Point Mutations in a Nanobody Against a Nuclear Transport Factor 2 Family Protein

The target is a nuclear transport factor 2 family protein from Leeia, and the binder is a nanobody. Residues in both are numbered sequentially along the chains shown.

Target sequence: MLDTAASPQDIEDAFYHALEHRDLSALTALWADDERAYCILPLGQRLNGLQEIMTGWELLFGQSPDLHIHLHQRTMVQDGQLAVHSVVQLVQVMSQGEQRHWITATNVFLHTERGWRLLAHHASPSVAEPDSSLVLH
Starting nanobody: QVQLQESGGGLVQAGGSLRLSCAVSGISISIAGAYWYRQAPGKQRELVAIIEFSGSTEYADSAKGRFTISRDNTKNTVYLQMDNLKPEDTAVYYCNAAFWIEQYWGQGTQVTVSS

Co-folded model of the target and the binder:
């Protein structure tokens, strides 16, 4: 649910839910309609502007099997109209005999007339894959 | 199963041209970033050219103006056109494809440029 009272964390949780469900319509609604928006995929592929972002995710959804995403180590900084979150993503890809990827991400949010919206998503692979017993909340 | 197979390497005289091909199976290159790397004996592997998922291209300084990366989505193939070759271009050339959180490497193809 996207109301004007939704926090940056609410938008972030909706973003990962949309990814897991390959919900392009929901994903589109979460991004700021701002030409400065960008998305950097884990291996460095860059998508600039909402059109490239949505085209890129649509293509990825068409090839991506079922995903399950767990967020860890969320940190949050907010100043004025900007919020910046850091998360560690455990991404499980089930159609390949369960593949697990540890992906760090920085998510940037802009407070717009419609409330908080995603301005940037920057992901990269983790240098180390933490043991699941070492997950920090 | 994703596989990348390079071809088109060989021996060429300085000033000549070669076209490397990287045939990709198991994924569509239309949704991948593709890269050419090279490694000369005793040196670290270095990036030569990028074609991004969007179609945008970038080149190492040593390749600018001489090399052109391209792709053919109908053949699922990435190319490196190499012109005005120099002895210092002698290396094994590797194709790499990046698809979201996975990347894949070819076996490499030898390019030898004689003076």
């Amino acid at each position: 649910m996207l109301d004007t009272a939704a926090s940056p964390q609410d938008i972030e949780d909706a973003f990962y839910h949309a990814l897991e469900h390959r919900d392009l319509s929901a994903l589109t609604a979460l991004w700021a309609d701002d030409e400065r928006a960008y998305c950097i995929l884990p291996l460095g592929q860059r998508l600039n502007g909402l059109q490239e972002i949505m085209t890129g995710w649509e293509l990825l959804f068409g090839q991506s099997p079922d995903l399950h995403i767990h967020l860890h180590q969320r940190t949050m900084v907010q100043d004025g109209q900007l919020a910046v979150h850091s998360v560690v993503q455990l991404v499980q890809v089930m159609s390949q005999g369960e593949q697990r990827h540890w992906i760090t991400a920085t998510n940037v949010f802009l407070h717009t007339e419609r409330g908080w919206r995603l301005l940037a998503h920057h992901a990269s692979p983790s240098v180390a894959e933490p043991d699941s017993s070492l997950v920090l909340h | 199963q994703v596989q990348l197979q390079e071809s088109g390497g060989g021996l060429v005289q300085a000033g000549g041209s070669l076209r490397l091909s990287c045939a990709v199976s198991g994924i569509s290159i239309s949704i991948a970033g593709a890269y050419w790397y090279r490694q000369a004996p005793g040196k670290q592997r270095e990036l030569v050219a990028i074609i991004e998922f969007s179609g945008s291209t970038e080149y190492a300084d040593s390749a600018k103006g001489r090399f052109t990366i391209s792709r053919d989505n109908t053949k699922n193939t990435v190319y490196l056109q190499m012109d005005n070759l120099k002895p210092e271009d002698t290396a094994v050339y590797y194709c790499n494809a990046a698809f979201w959180i996975e990347q894949y490497w070819g076996q490499g193809t030898q390019v030898t440029v004689s003076s």

The structures and the effects on binding described here are all computed; none has been tested by experiment.

Mutant 1. With Y35V in CDR1, predicted binding is unchanged, and the starting design remains the running best. The binder's Tyr35 only grazes Leu43, in a target loop, and Val35 has no steady contact with the target. Elsewhere, the binder's Ile31 gains packing on the target's Leu60. Tyr35 probably matters little here because it contributes so little contact to begin with.

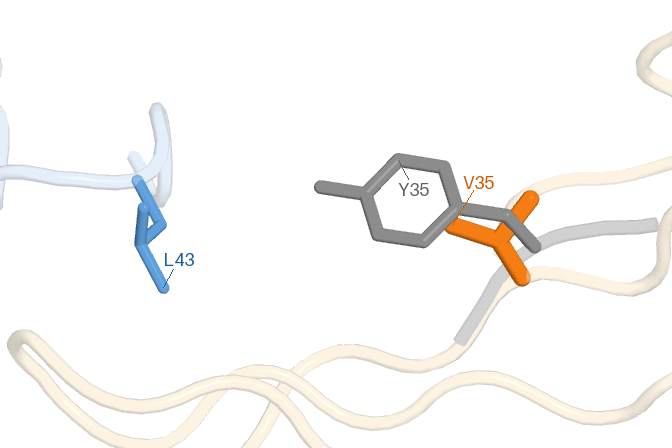
Close-up of Y35V beside the target's Leu43, with the old side chain in gray, the new one in orange and the target in blue. The close-ups each come from a single predicted structure, whose polar contacts are dashed; the text counts only contacts that most of the models share.

Mutant 2. F53E in CDR2 and W100Y in CDR3 are made together, and predicted binding stays level with the running best, which is kept. Phe53 packs on the target's Leu47, Gly56 and Leu59; Glu53 instead packs on and hydrogen-bonds to Gln45. Trp100 packs on Leu41, Pro42, Leu60 and Leu67, and its backbone hydrogen-bonds to that of Leu43. Tyr100 loses Leu41 and the backbone bond but adds Trp57. Tyrosine is still a large aromatic, which may be why much of the packing survives.

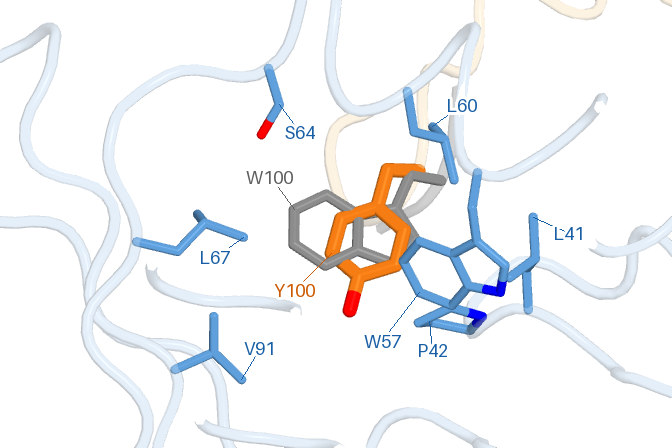
Close-up of W100Y with the surrounding target residues, including Leu41, Pro42, Trp57, Leu60 and Leu67.

Mutant 3. A98I, in CDR3, leaves predicted binding unchanged, so the running best stands. Ala98 packs on the target's Leu43 and makes a backbone hydrogen bond to Gln45. Ile98 keeps the packing but loses the hydrogen bond. The larger hydrophobic side chain possibly compensates for that loss, since Leu43 is itself hydrophobic.

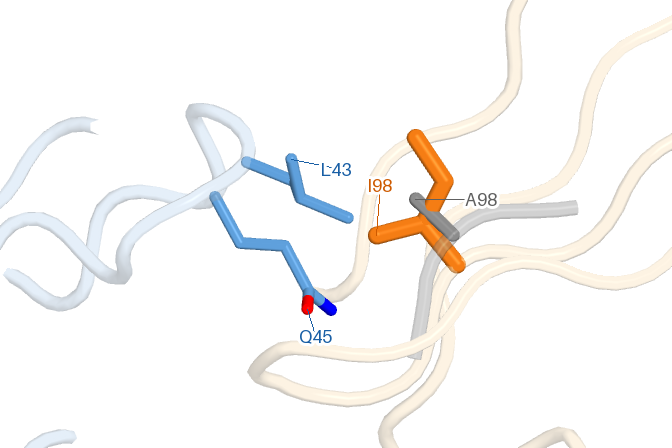
Close-up of A98I with the target's Leu43 and Gln45.

Mutant 4. W100I returns to the CDR3 tryptophan, this time alone, and is predicted to weaken binding; the mutation is dropped. Trp100 packs among the target's Leu41, Pro42, Leu60 and Leu67 and pairs with Leu43 through the backbone. The model cannot place Ile100 with confidence, so no replacement contacts can be read. Isoleucine is hydrophobic too, but it is much smaller than tryptophan and probably fills this greasy site less well.

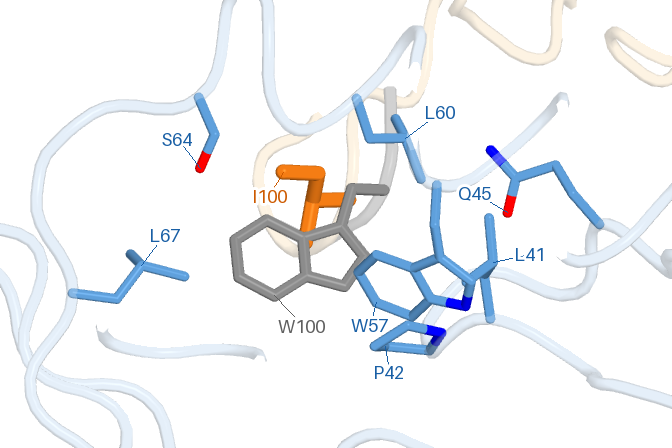
Close-up of W100I with nearby target residues, including Leu41, Pro42, Trp57, Leu60 and Leu67.

Mutant 5. F53P in CDR2 is paired with F99L in CDR3, and the pair brings no change in predicted binding. The running best is retained. Pro53 gives up Phe53's packing on the target's Leu47, Gly56 and Leu59 and packs on Gln45 instead. Leu99 keeps Phe99's contact with Gln63 and adds Leu60, while the binder's Glu102 loses its hydrogen bond to His101. Leucine, like phenylalanine, is hydrophobic, which may explain why position 99 still packs.

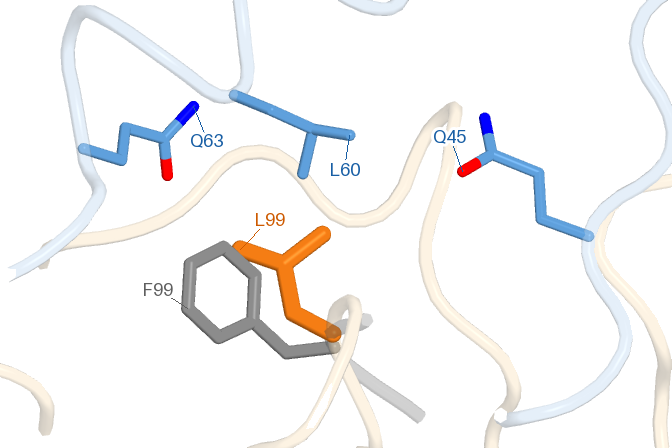
Close-up of F99L with the target's Gln45, Leu60 and Gln63.

Mutant 6. Q103F, near the end of CDR3, leaves predicted binding where it was, and the running best does not change. Gln103 only grazes the target's Leu43, whereas Phe103 packs on it. The binder's Ile31 also gains Leu60, and its Phe53 gains Gln45. An aromatic ring naturally offers Leu43 more hydrophobic surface, yet the contacts do not show why this extra packing brings no predicted benefit.

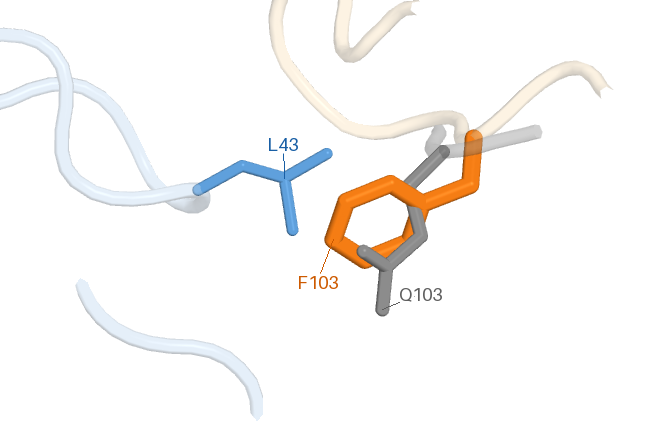
Close-up of Q103F with the target's Leu43.

Mutant 7. I101S, in CDR3, is predicted to diminish binding and is not carried forward. Ile101 packs on the target's Pro42 in a loop and on Val91, His101 and Ile103 in neighboring strands. Ser101 has no reliable position in the model. A likely reason for the loss is that serine is small and polar, and so a poor substitute for isoleucine in largely hydrophobic surroundings.

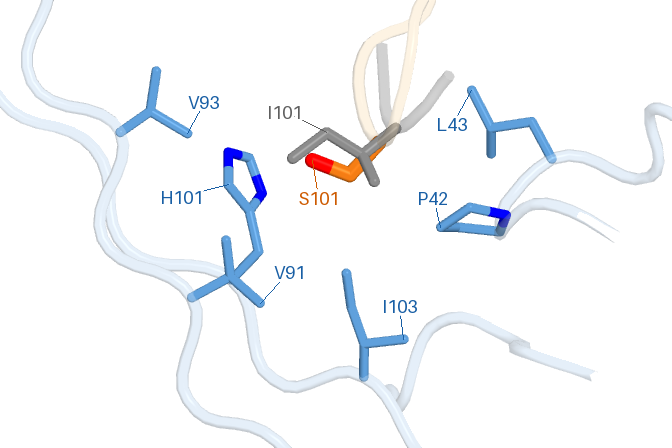
Close-up of I101S with nearby target residues, including Pro42, Val91, His101 and Ile103.

Mutant 8. Q103E revisits the end of CDR3, and here predicted binding is improved. The mutant becomes the running best, so Glu103 is present in what follows. The contacts do not explain the gain: Gln103 grazes the target's Leu43, and Glu103 does the same. Because the two side chains are nearly equal in size, the added negative charge is the likeliest source, although no contact shows how it acts.

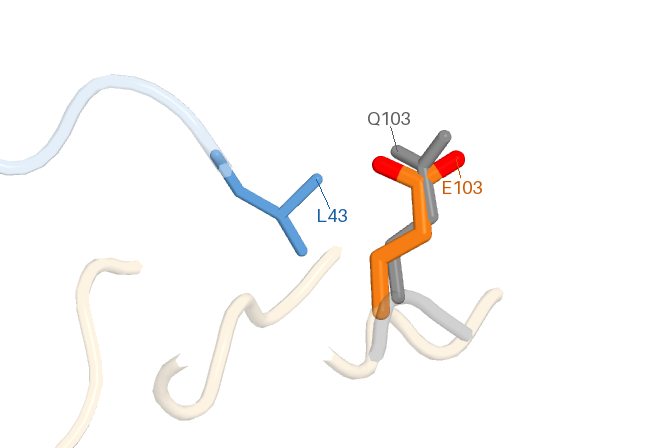
Close-up of Q103E with the target's Leu43.

Mutant 9. F53L in CDR2 and W100L in CDR3 are combined, with predicted binding unchanged against the running best, which is kept. Phe53 now packs on the target's Leu47, and Leu53 packs on Gly56 and Leu60 instead. Leu100 retains Trp100's packing on Leu41, Trp57 and Leu60 but loses Pro42 and Leu67. The binder's Glu52 also gains packing on Gln45 and a side-chain hydrogen bond to the backbone of Arg46. These new contacts may offset the smaller side chain at position 100.

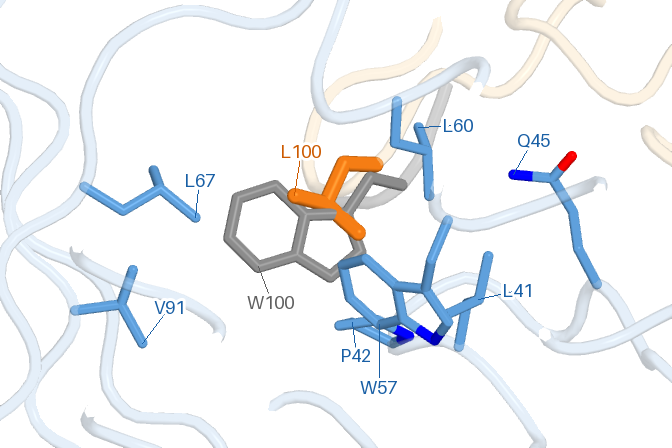
Close-up of W100L with nearby target residues, including Leu41, Pro42, Trp57, Leu60 and Leu67.

Mutant 10. G26L and S30R, both in CDR1, come together and give a large predicted gain. The double mutant becomes the running best. The new side chains themselves touch little: Leu26 grazes the target's Gln63, which Gly26 did not reach, and Arg30 grazes Thr55 where Ser30 had grazed Leu59. The clearer change is at the binder's Ile31, which gains packing on Leu41, Leu47 and Gly56, while Trp100 loses Trp57. The mutations perhaps help by settling Ile31 against this hydrophobic surface, but their separate shares are unknown.

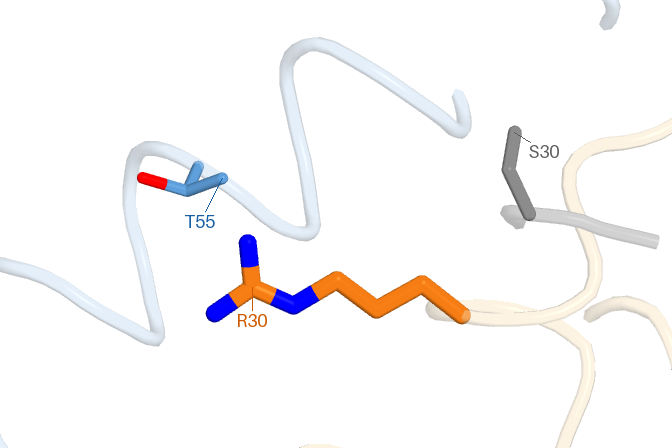
Close-up of S30R with the target's Thr55.

Mutant 11. S28W and I31W, also in CDR1, together cause a large predicted loss, and neither is kept. Ser28 grazes the target's Leu59 and Gln63, while Ile31 packs on Leu41, Leu47, Gly56, Leu59 and Leu60. Neither new tryptophan is placed confidently. Two bulky side chains may be too large for a surface that isoleucine already fits closely, though the pair does not reveal which one does the damage.

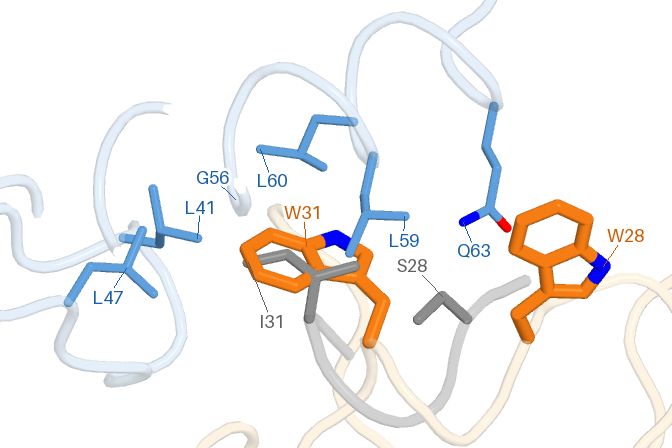
Close-up of S28W and I31W with the target's Leu41, Leu47, Gly56, Leu59, Leu60 and Gln63.

Mutant 12. A34M, at the end of CDR1, brings another large predicted loss, and the running best is unchanged. Neither Ala34 nor Met34 makes steady contact with the target. The one recorded change is elsewhere, where the binder's Phe53 no longer packs on Gly56. Methionine is much larger than alanine, so it may disturb the binder's own loops, but the contacts alone do not account for so large an effect.

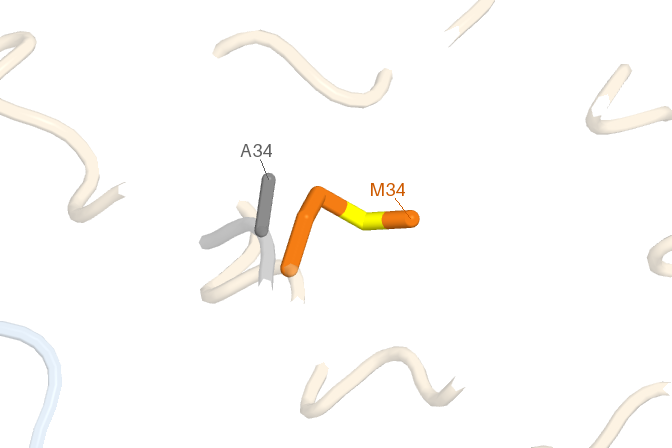
Close-up of A34M, with no target residue close enough to be drawn.

Mutant 13. For G33L in CDR1, predicted binding is improved, and the mutant becomes the running best. Gly33 only grazes the target's Gln45. Leu33 packs on both Gly44 and Gln45, and the backbone of the neighboring Ala32 gains a hydrogen bond to Gln45. Glycine has no side chain to offer, so the added leucine surface is a plausible source of the gain.

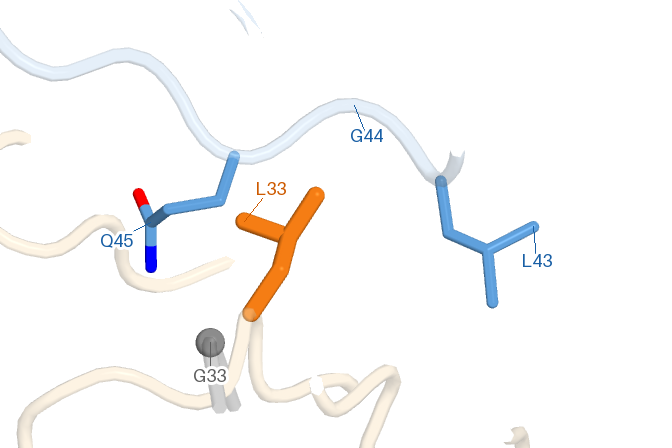
Close-up of G33L with the target's Leu43, Gly44 and Gln45.

Mutant 14. A32S in CDR1 and E52R in CDR2 are introduced together, and predicted binding holds steady; the running best is kept. Ser32 preserves Ala32's hydrogen bond to the target's Gln45. Arg52, like the binder's Glu52 before it, merely grazes Gln45. The bond at position 32 comes from the backbone, which may be why a small change of side chain is tolerated there.

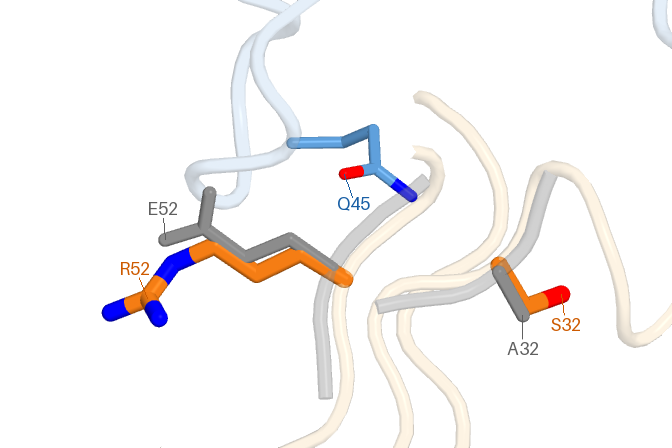
Close-up of A32S and E52R with the target's Gln45.

Mutant 15. R30D reverses the charge at position 30 of CDR1 and is predicted to weaken binding, so Arg30 stays. In the running best Arg30 packs on the target's Leu59, and Asp30 packs there as well, so the listed contacts do not separate the two. Charge may do so: the nearby target helix carries an acidic residue, Glu52, which would favor arginine over aspartate.

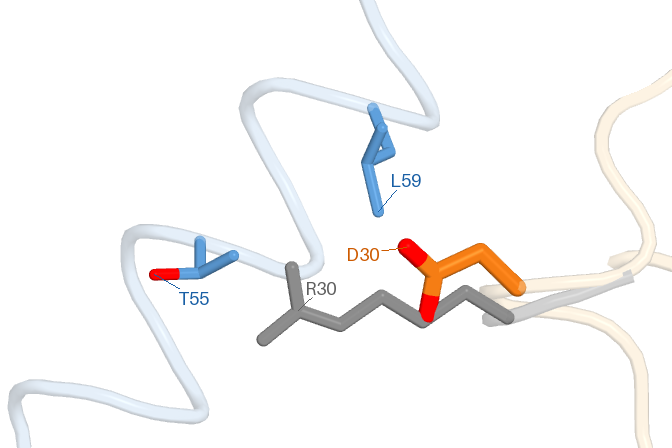
Close-up of R30D with the target's Thr55 and Leu59.

Mutant 16. L26F in CDR1 is joined by A98M in CDR3, and predicted binding is reduced; both mutations are dropped. Phe26 grazes the target's Gln63 just as Leu26 does, and Met98 packs on Leu43 just as Ala98 does. The contacts therefore offer no explanation, and the loss cannot be assigned to either mutation.

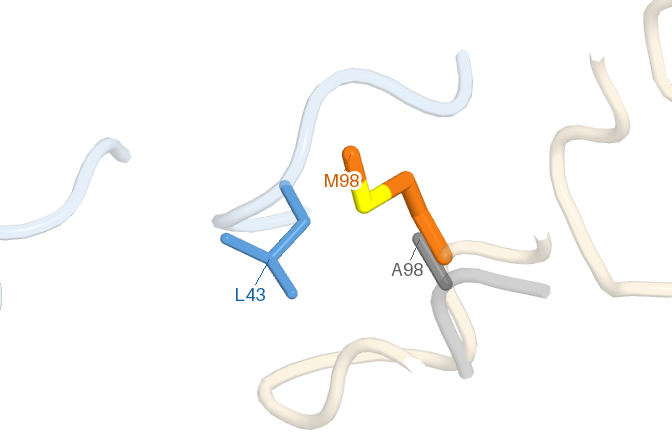
Close-up of A98M with the target's Leu43.

The overall best is the mutant carrying G26L, S30R, G33L and Q103E, with a large predicted gain over the starting design.

Final nanobody: QVQLQESGGGLVQAGGSLRLSCAVSLISIRIALAYWYRQAPGKQRELVAIIEFSGSTEYADSAKGRFTISRDNTKNTVYLQMDNLKPEDTAVYYCNAAFWIEEYWGQGTQVTVSS

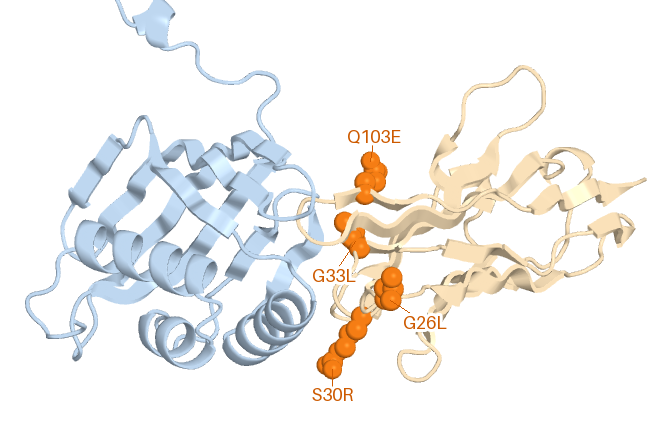
The whole final complex, with the target in pale blue, the binder in pale orange and the side chains that differ from the start as orange spheres.

What this target wants from a binder, as far as the predictions go, is a hydrophobic core with a few well-placed polar contacts around it. In CDR3, they favor Trp100 against the target's Leu41, Pro42, Leu60 and Leu67, and Ile101 against Pro42, His101 and Ile103. Isoleucine at 100 and serine at 101 are best avoided. Tyrosine and leucine at 100 appear tolerable, but each was tried only alongside a change at position 53.

In CDR1, the predictions favor isoleucine at 31, packed between the target's strand residues Leu41 and Leu47 and its helix residues Gly56, Leu59 and Leu60. Tryptophans at 28 and 31 together are to be avoided. Leucine at 33 is preferred to glycine, since it covers Gly44 and Gln45. At 30, arginine is preferred to aspartate; its advantage over serine is less certain, because it arrived with Leu26. Position 34 should stay small, even though it does not touch the target: methionine there is predicted to be very costly.

At 103, a negative charge is favored over neutral glutamine, for reasons the contacts leave open, while phenylalanine brings no predicted gain over glutamine. Other positions look more forgiving. Position 53 accepts glutamate, proline or leucine without predicted loss, though always with a second mutation present. Position 98 accepts isoleucine, while methionine there is in doubt because it was tried only with Phe26. More contact is not a reliable guide by itself: some mutations add packing without any predicted benefit, and others change the prediction while the contacts stay the same.